The target is a nuclear transport factor 2 family protein from the Terrabacteria group.

Target sequence: MTPKELFDRQMEYLQAKAVDPLIDNNYNEDAELISLVGDPFVVKGSAALKTHFRNYLAQTGDFQEIVLTKVVETEDTFAVEAQVTLNQNGQIIQIGVYDAFHLQNGKIARHFTGIK

Starting nanobody, numbered sequentially along the chain: DVQLQESGGGSVQAGGSLTLSCTASGLMYQLYDMGWYRQAPGKERELIATITSGGRTKYKDSVQGRFIITRDNTGDNTKSTVTLQMNRLKPEDTAVYYCNTENVEFGIETWGQGTRVTVSS

Predicted structure:
């Protein structure tokens, strides 16, 4: 599975809020999410990642649109700058995000995330 | 989604102390700043203290050294409790105090219902 193909599946899982298959199919068991949003923090391991994404996705509202404005792909990396439009109970939120995915063995080993 | 429960208000003589508490639930605490605002009669609501998920604090000059904000993120990834210790209270501290959370990614705020603090001379 190419980094692009994994990223496309990532987007499908996120929009469906399908946390268990998101983590089980896309992330290595010992994967790390490194967040630079607010105070930096790290989430490590499948169980912690599932808890993290359940809590995160409960608060996003509905994903209305994701526009990739910059894309970098290598043999084992997919990185994007994106404009995300969310609908939170009728309130439209637009944010710029950066996400980078480093793959090992066809799954995410490290996931960096931040906001513009 | 985020629910706030405030407690701790009341009346006190000048020079006294009060502690306000606010528990936020239904959040992923790492992505939320928390704080306290107050609104005195006839005045605009003003920010008085904030604390990040990592414990960094900021205070309005008029309360610096008298008020102490602390935050406890333990026990539950979905809960965070912020406490405002208010010391050496003055009549001008009389206000309704509001707990606030802000999602640092989305900028969405949630407000408590307000807690009245009255300081008598």
């Amino acid at each position: 599975m190419t980094p692009k193909e994994l990223f496309d599946r990532q987007m499908e899982y996120l929009q469906a809020k399908a946390v268990d298959p998101l983590i089980d199919n896309n992330y290595n068991e010992d994967a790390e999410l490194i967040s630079l949003v607010g105070d930096p923090f790290v989430v490590k391991g499948s169980a912690a990642l599932k808890t993290h994404f359940r809590n995160y996705l409960a608060q996003t509202g509905d994903f209305q649109e994701i526009v990739l404005t910059k894309v970098v792909e290598t043999e084992d990396t997919f990185a994007v700058e994106a404009q995300v439009t969310l609908n939170q109970n009728g309130q439209i939120i637009q944010i710029g995000v950066y996400d980078a995915f480093h793959l090992q063995n066809g799954k995410i080993a490290r996931h960096f995330t931040g906001i513009k | 989604d985020v629910q706030l429960q405030e407690s701790g208000g009341g009346s006190v003589q000048a020079g006294g102390s009060l502690t306000l508490s606010c528990t936020a639930s239904g959040l992923m605490y790492q992505l939320y700043d928390m704080g306290w605002y107050r609104q005195a009669p006839g005045k605009e609501r003003e920010l008085i203290a904030t604390i990040t998920s990592g414990g960094r604090t900021k205070y309005k000059d008029s309360v610096q050294g008298r008020f102490i904000i602390t935050r406890d993120n333990t026990g539950d990834n979905t809960k965070s409790t912020v406490t405002l210790q208010m010391n050496r209270l003055k009549p001008e501290d009389t206000a309704v105090y509001y707990c606030n959370t802000e999602n640092v990614e989305f900028g969405i705020e949630t407000w408590g219902q307000g807690t009245r603090v009255t300081v008598s001379s």

All structures and binding outcomes here come from computation, and none has been measured.

## Variant 1: G26D/L31I

The binder with G26D/L31I is predicted to fall far short of the reference, which is the starting nanobody. Originally, in CDR1, the Gly26 backbone hydrogen-bonds to target Gln59, and Leu31 rests against target Val37, Phe41 and Tyr56. The variant has no reliable pose, and neither substitution can be singled out.

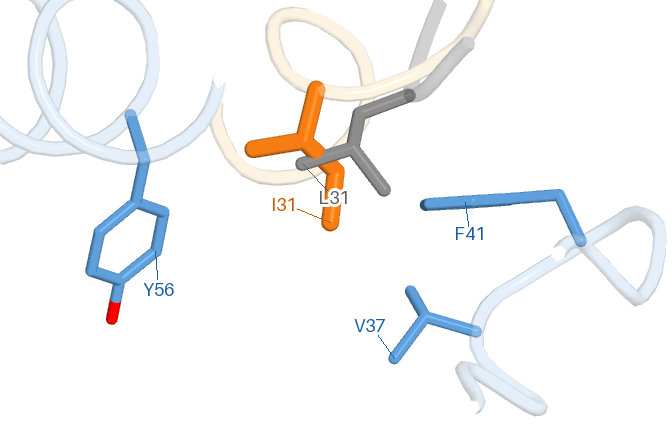
L31I near target Val37, Phe41 and Tyr56, with the old side chain gray, the new one orange and target residues blue. In every panel, a dashed line is a polar contact in that particular model; the discussion ignores those that don't recur across predictions.

## Variant 2: T52I/F106Y

T52I/F106Y makes a much worse predicted binder than the reference. Isoleucine cannot reproduce the hydrogen bond from CDR2 Thr52 to target Asp39. In CDR3, tyrosine adds a hydroxyl where Phe106 meets a largely nonpolar patch of target Tyr56, Thr60, Leu86 and Ile95. Either could hurt, but there is no dependable pose to consult.

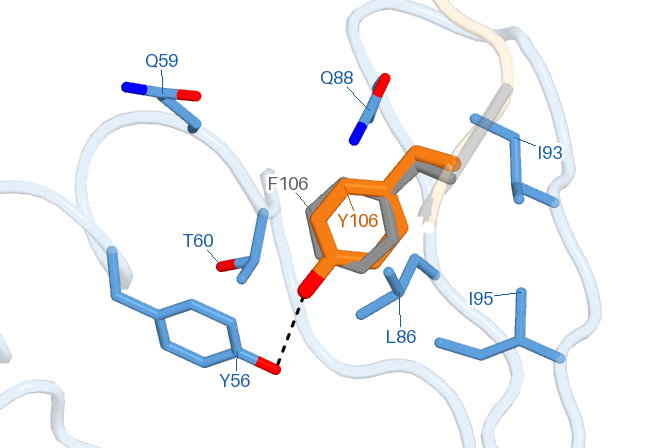
F106Y among target Tyr56, Thr60, Leu86 and Ile95.

## Variant 3: M28I

Judged against the reference, the M28I variant's predicted hold is neither firmer nor looser. Ile28 keeps methionine's contacts with target helix residues His52, Asn55 and Tyr56, and adds Phe41. Elsewhere, binder Gln30 gains a hydrogen bond to target Asp39 while binder Thr52 loses one. Gains and losses may cancel, and the reference stays.

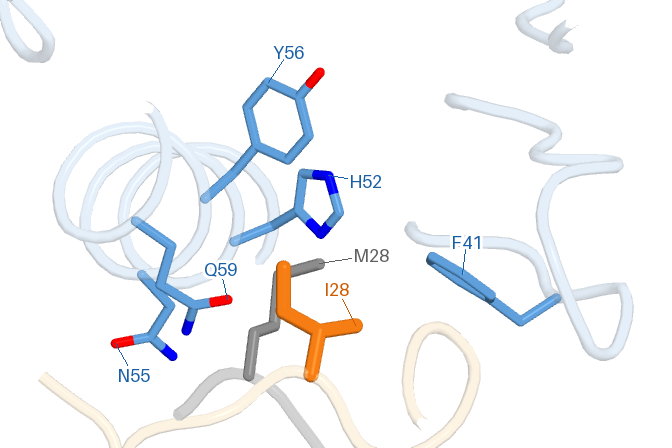
M28I beside target Phe41, His52, Asn55 and Tyr56.

## Variant 4: M28I/L31I

Under M28I/L31I, predicted affinity goes up, and this becomes the reference. Ile28 again reaches target Phe41, while Ile31 keeps Val37 and Phe41 but leaves Tyr56. The binder's Leu27 and Gln30 backbones now hydrogen-bond to target Asn55 and Asp39, respectively, as bonds from its Gly26, Thr52 and Gly54 disappear. Since M28I alone is neutral, L31I makes the difference in this pairing, perhaps by reseating CDR1.

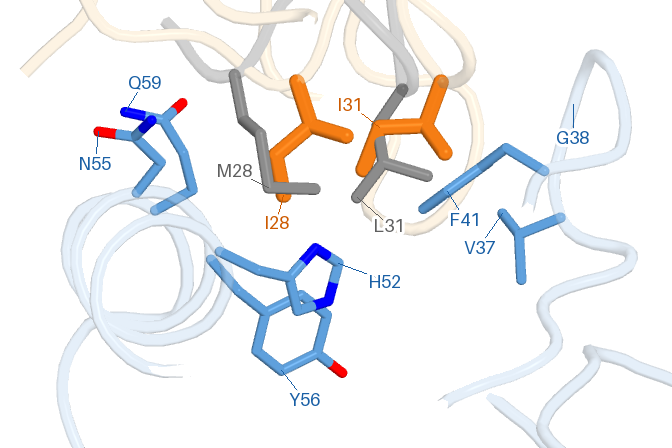
M28I/L31I with target Val37, Phe41, His52, Asn55 and Tyr56.

## Variant 5: G26D

The computed verdict on G26D is sharply reduced binding. Binder Gly26 only grazes target Asn55, and the variant has no trustworthy pose, so contacts offer no explanation. Aspartate adds charge and restricts the backbone, which this particular version of CDR1 may not accommodate.

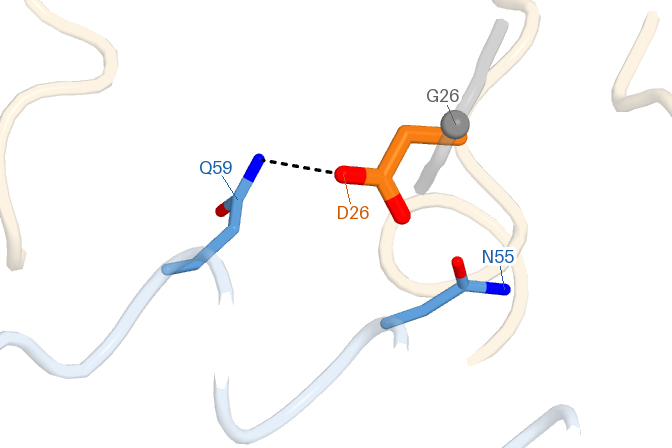
G26D near target Asn55 and Gln59.

## Variant 6: F106L

Following F106L, the modelled complex is less stable. Binder Phe106 spans target Tyr56, Gln59, Thr60, Leu86 and Ile95, whereas leucine retains only Gln59 and Thr60. Being hydrophobic is apparently not enough, and the ring's reach seems necessary to cover this patch.

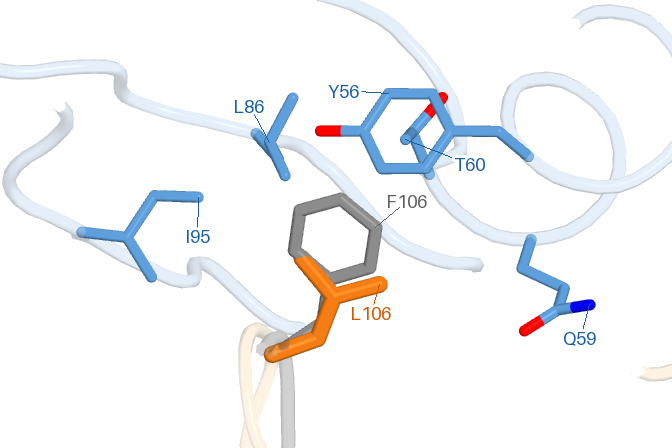
F106L with target Tyr56, Gln59, Thr60, Leu86 and Ile95.

## Variant 7: G26D/Y32H

The binder with G26D/Y32H is predicted to underperform the reference badly. CDR1 Tyr32 normally lies against target Gln59 and hydrogen-bonds to it, but no credible pose emerges here. G26D alone is similarly damaging in this background, so we learn little about histidine.

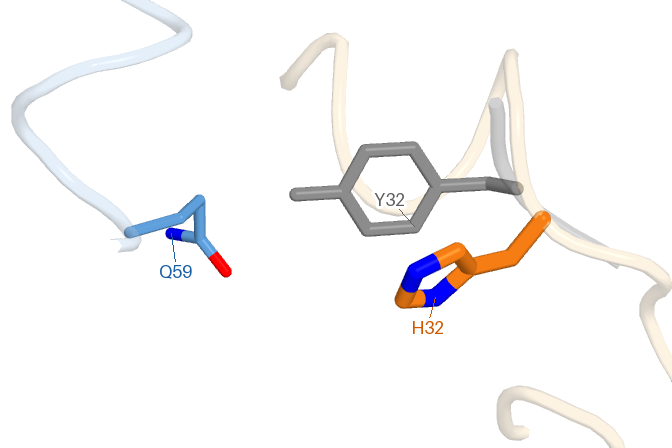
Y32H near target Gln59, with the variant laid onto the earlier design's pose.

## Variant 8: S53G/E105M

S53G/E105M gives a worse predicted binder than the reference. CDR2 position 53 only brushes target Asp39 either way. In CDR3, Met105 preserves glutamate's packing against target Val37, Tyr56, Ile95 and Ile115 but loses the hydrogen bond to Tyr56. That loss is a plausible cause, though not isolated. Gains elsewhere, including a salt bridge from binder Arg56 to target Asp39, do not compensate.

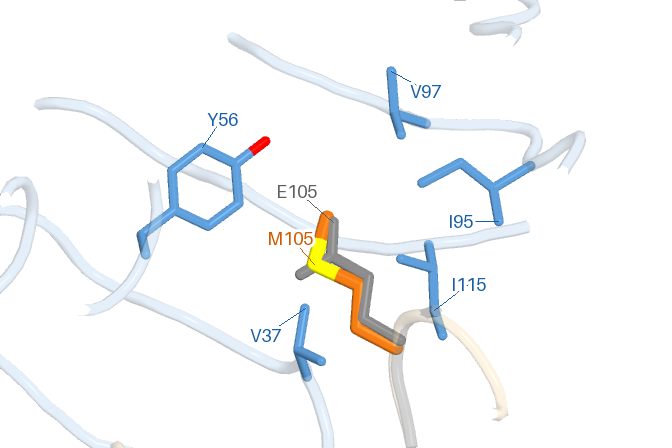
E105M among target Val37, Tyr56, Ile95 and Ile115.

## Variant 9: N103D

Compared with the reference, the N103D variant's predicted hold is far looser. CDR3 Asn103 makes only marginal contact with target Gln59, and the variant yields no reliable pose. Aspartate has a similar shape, so the added charge or the lost hydrogen-bond donor may be responsible.

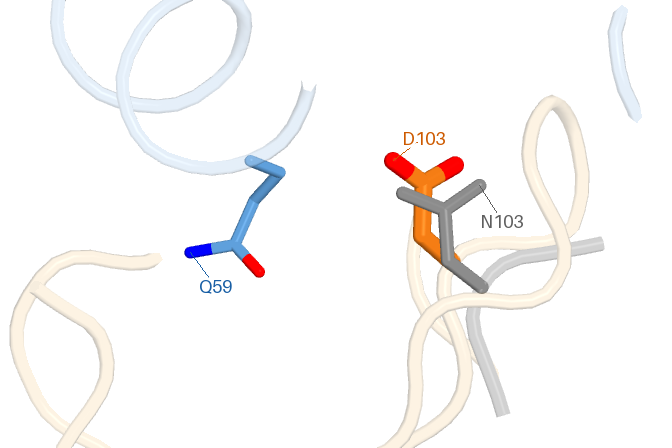
N103D near target Gln59.

## Variant 10: Q30N

Under Q30N, expected affinity goes down. CDR1 Asn30 keeps the backbone-to-backbone hydrogen bond with target Asp39 and still touches Phe41, but no longer packs against Asp39. Binder Leu27 also loses its bond to target Asn55, while Gly26 regains one to Gln59. Glutamine's extra methylene probably helps seat the loop.

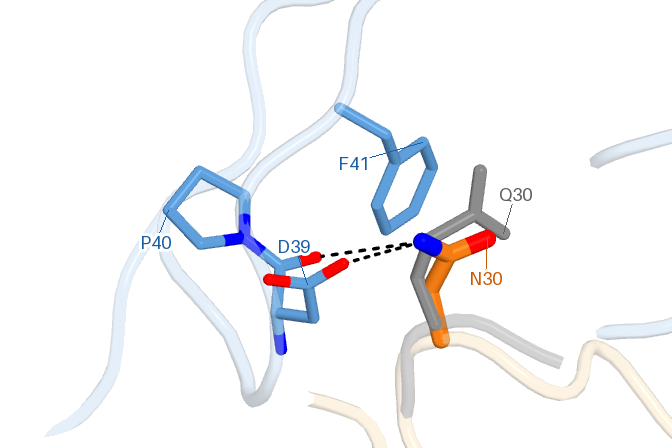
Q30N beside target Asp39, Pro40 and Phe41.

## Variant 11: L27I

The predicted verdict on L27I is improved binding, so it joins the reference. Both residues hydrogen-bond to target Asn55 through the backbone, and the contacts do not explain the gain. Isoleucine branches closer to the backbone and might steady CDR1.

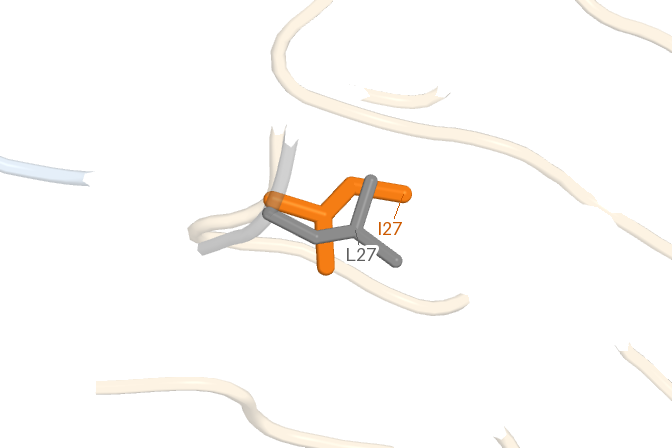
L27I, with no target residue close enough to be drawn.

## Variant 12: Y32H

Following Y32H, the complex is predicted to be less stable. His32 still hydrogen-bonds to target Gln59, but the smaller ring gives up tyrosine's packing against it. That lost surface may matter in this background, even though binder Asn103 gains a hydrogen bond to Gln59.

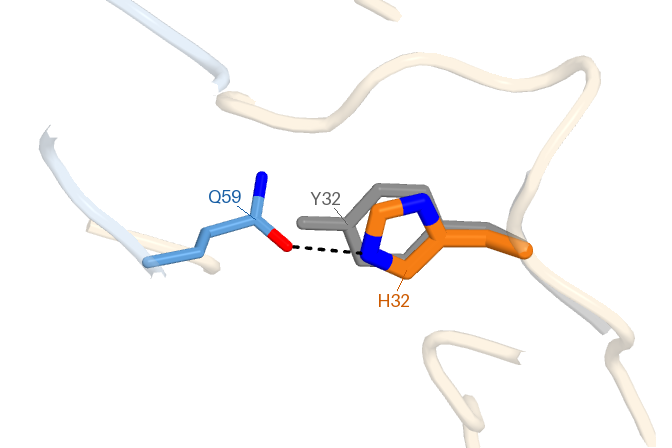
Y32H beside target Gln59.

## Variant 13: I27L/G54Y

The binder with I27L/G54Y trails the reference by a wide predicted margin. Tyr54 packs against target Asp39 and Pro40, where CDR2 glycine hardly made contact, but Leu27 has no steady contact and the bond to target Asn55 is gone. Undoing L27I probably accounts for some of the drop, and the bulky tyrosine may also shift the binder.

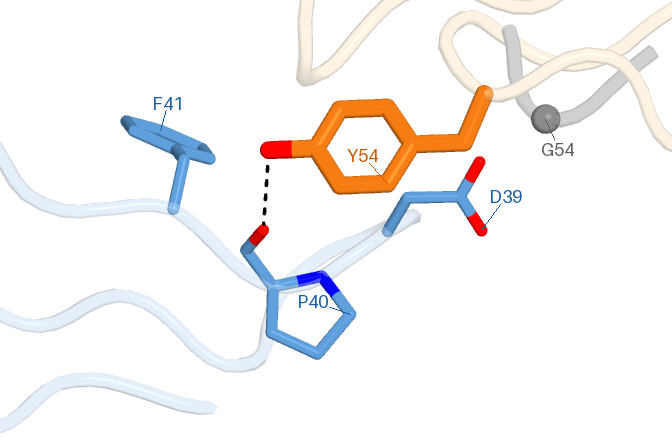
G54Y near target Asp39, Pro40 and Phe41.

## Variant 14: S53R/N103S

S53R/N103S makes a far poorer predicted binder than the reference. Binder Ser53 and Asn103 only skim target Asp39 and Gln59, respectively. Arginine could in principle pair with Asp39, but no convincing pose supports that. Its bulk, or the shorter side chain at 103, could be at fault.

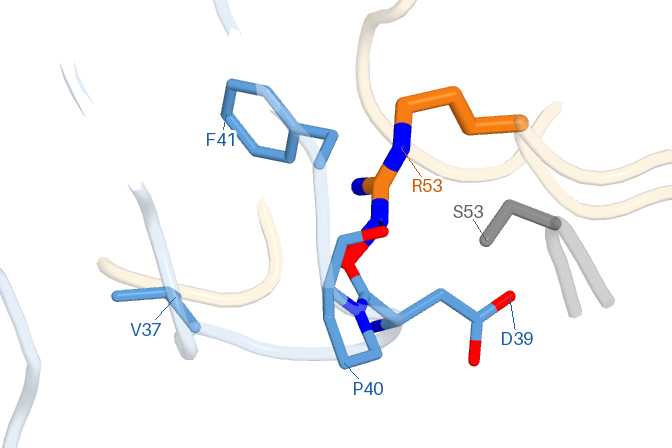
S53R near target Val37, Asp39, Pro40 and Phe41.

## Variant 15: G26D

Judged against the reference, the G26D variant's predicted hold is firmer, and the substitution is kept. Like glycine, Asp26 only grazes target Asn55, so the benefit looks indirect. Binder framework residue Asp1 now contacts target Ala58, and both Asp1 and Asn103 hydrogen-bond to target Gln59, while binder Ile31 leaves Phe41. Only L27I separates this sequence from variant 5, suggesting that Ile27 lets the loop accept aspartate.

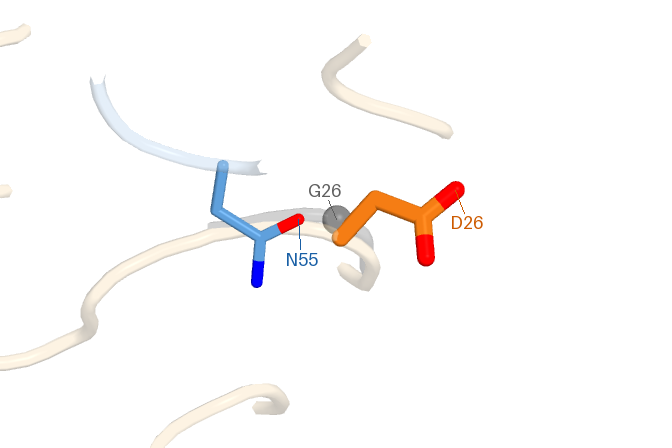
G26D near target Asn55.

## Variant 16: Y32H

Under Y32H, predicted affinity holds about steady, and the reference keeps tyrosine. His32 again retains the hydrogen bond to target Gln59 without the packing. Binder Asp1 loses its contacts, but binder Ser53 and Gly54 gain hydrogen bonds to target Asp39. These may offset a cost that goes uncompensated in variant 12.

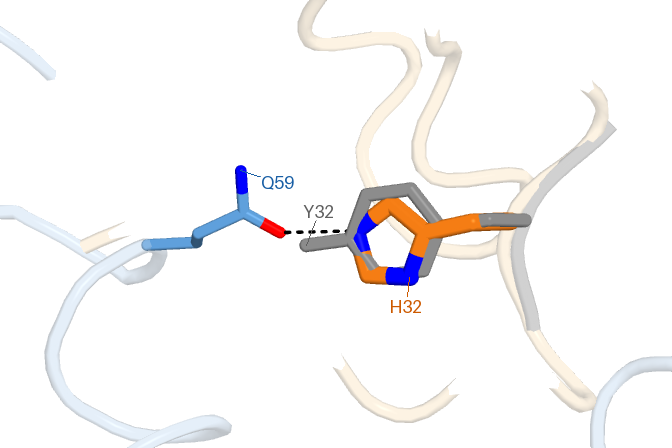
Y32H next to target Gln59.

## What this target wants

The best design is variant 15, carrying G26D/L27I/M28I/L31I. It has a confidently modelled interface and is predicted to bind far better than the starting nanobody.

Final sequence: DVQLQESGGGSVQAGGSLTLSCTASDIIYQIYDMGWYRQAPGKERELIATITSGGRTKYKDSVQGRFIITRDNTGDNTKSTVTLQMNRLKPEDTAVYYCNTENVEFGIETWGQGTRVTVSS

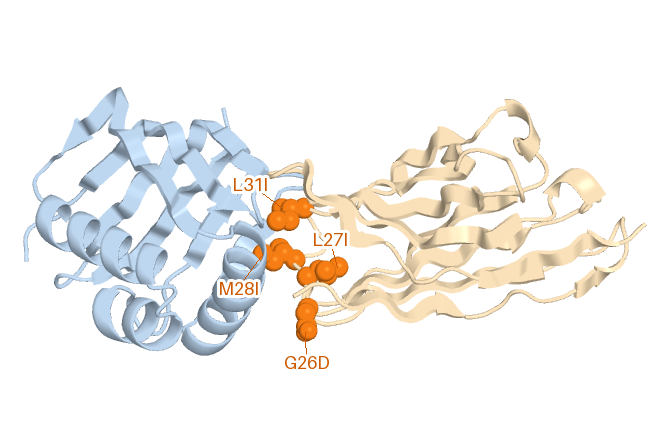
The whole final complex, with the target pale blue, the binder pale orange and side chains that differ from the start as orange spheres.

In CDR1, the predictions favor branched hydrophobic residues: Ile28 against target Phe41, His52, Asn55 and Tyr56, paired with Ile31 against Val37. Binder Ile27 and Gln30 anchor the loop through backbone hydrogen bonds to target Asn55 and Asp39. Asp26 helps only in the background containing Ile27.

In CDR3, they favor an aromatic Phe106 over the target patch around Tyr56, Leu86 and Ile95, with binder Ile108 covering target Gln88 and Ile93. Binder Glu105 supplies both packing and a hydrogen bond to target Tyr56, and is worth retaining. Target Gln59 takes polar partners, namely binder Asp1, Tyr32 and Asn103.

The predictions argue against shortening binder residues 30 or 106 and against aspartate at 103, while histidine at 32 is neutral at best. Bulkier CDR2 residues also fare badly, though each is tested only alongside another substitution. Extra contacts do not guarantee better predicted binding, and a CDR1 substitution is worth retesting once its neighbors change.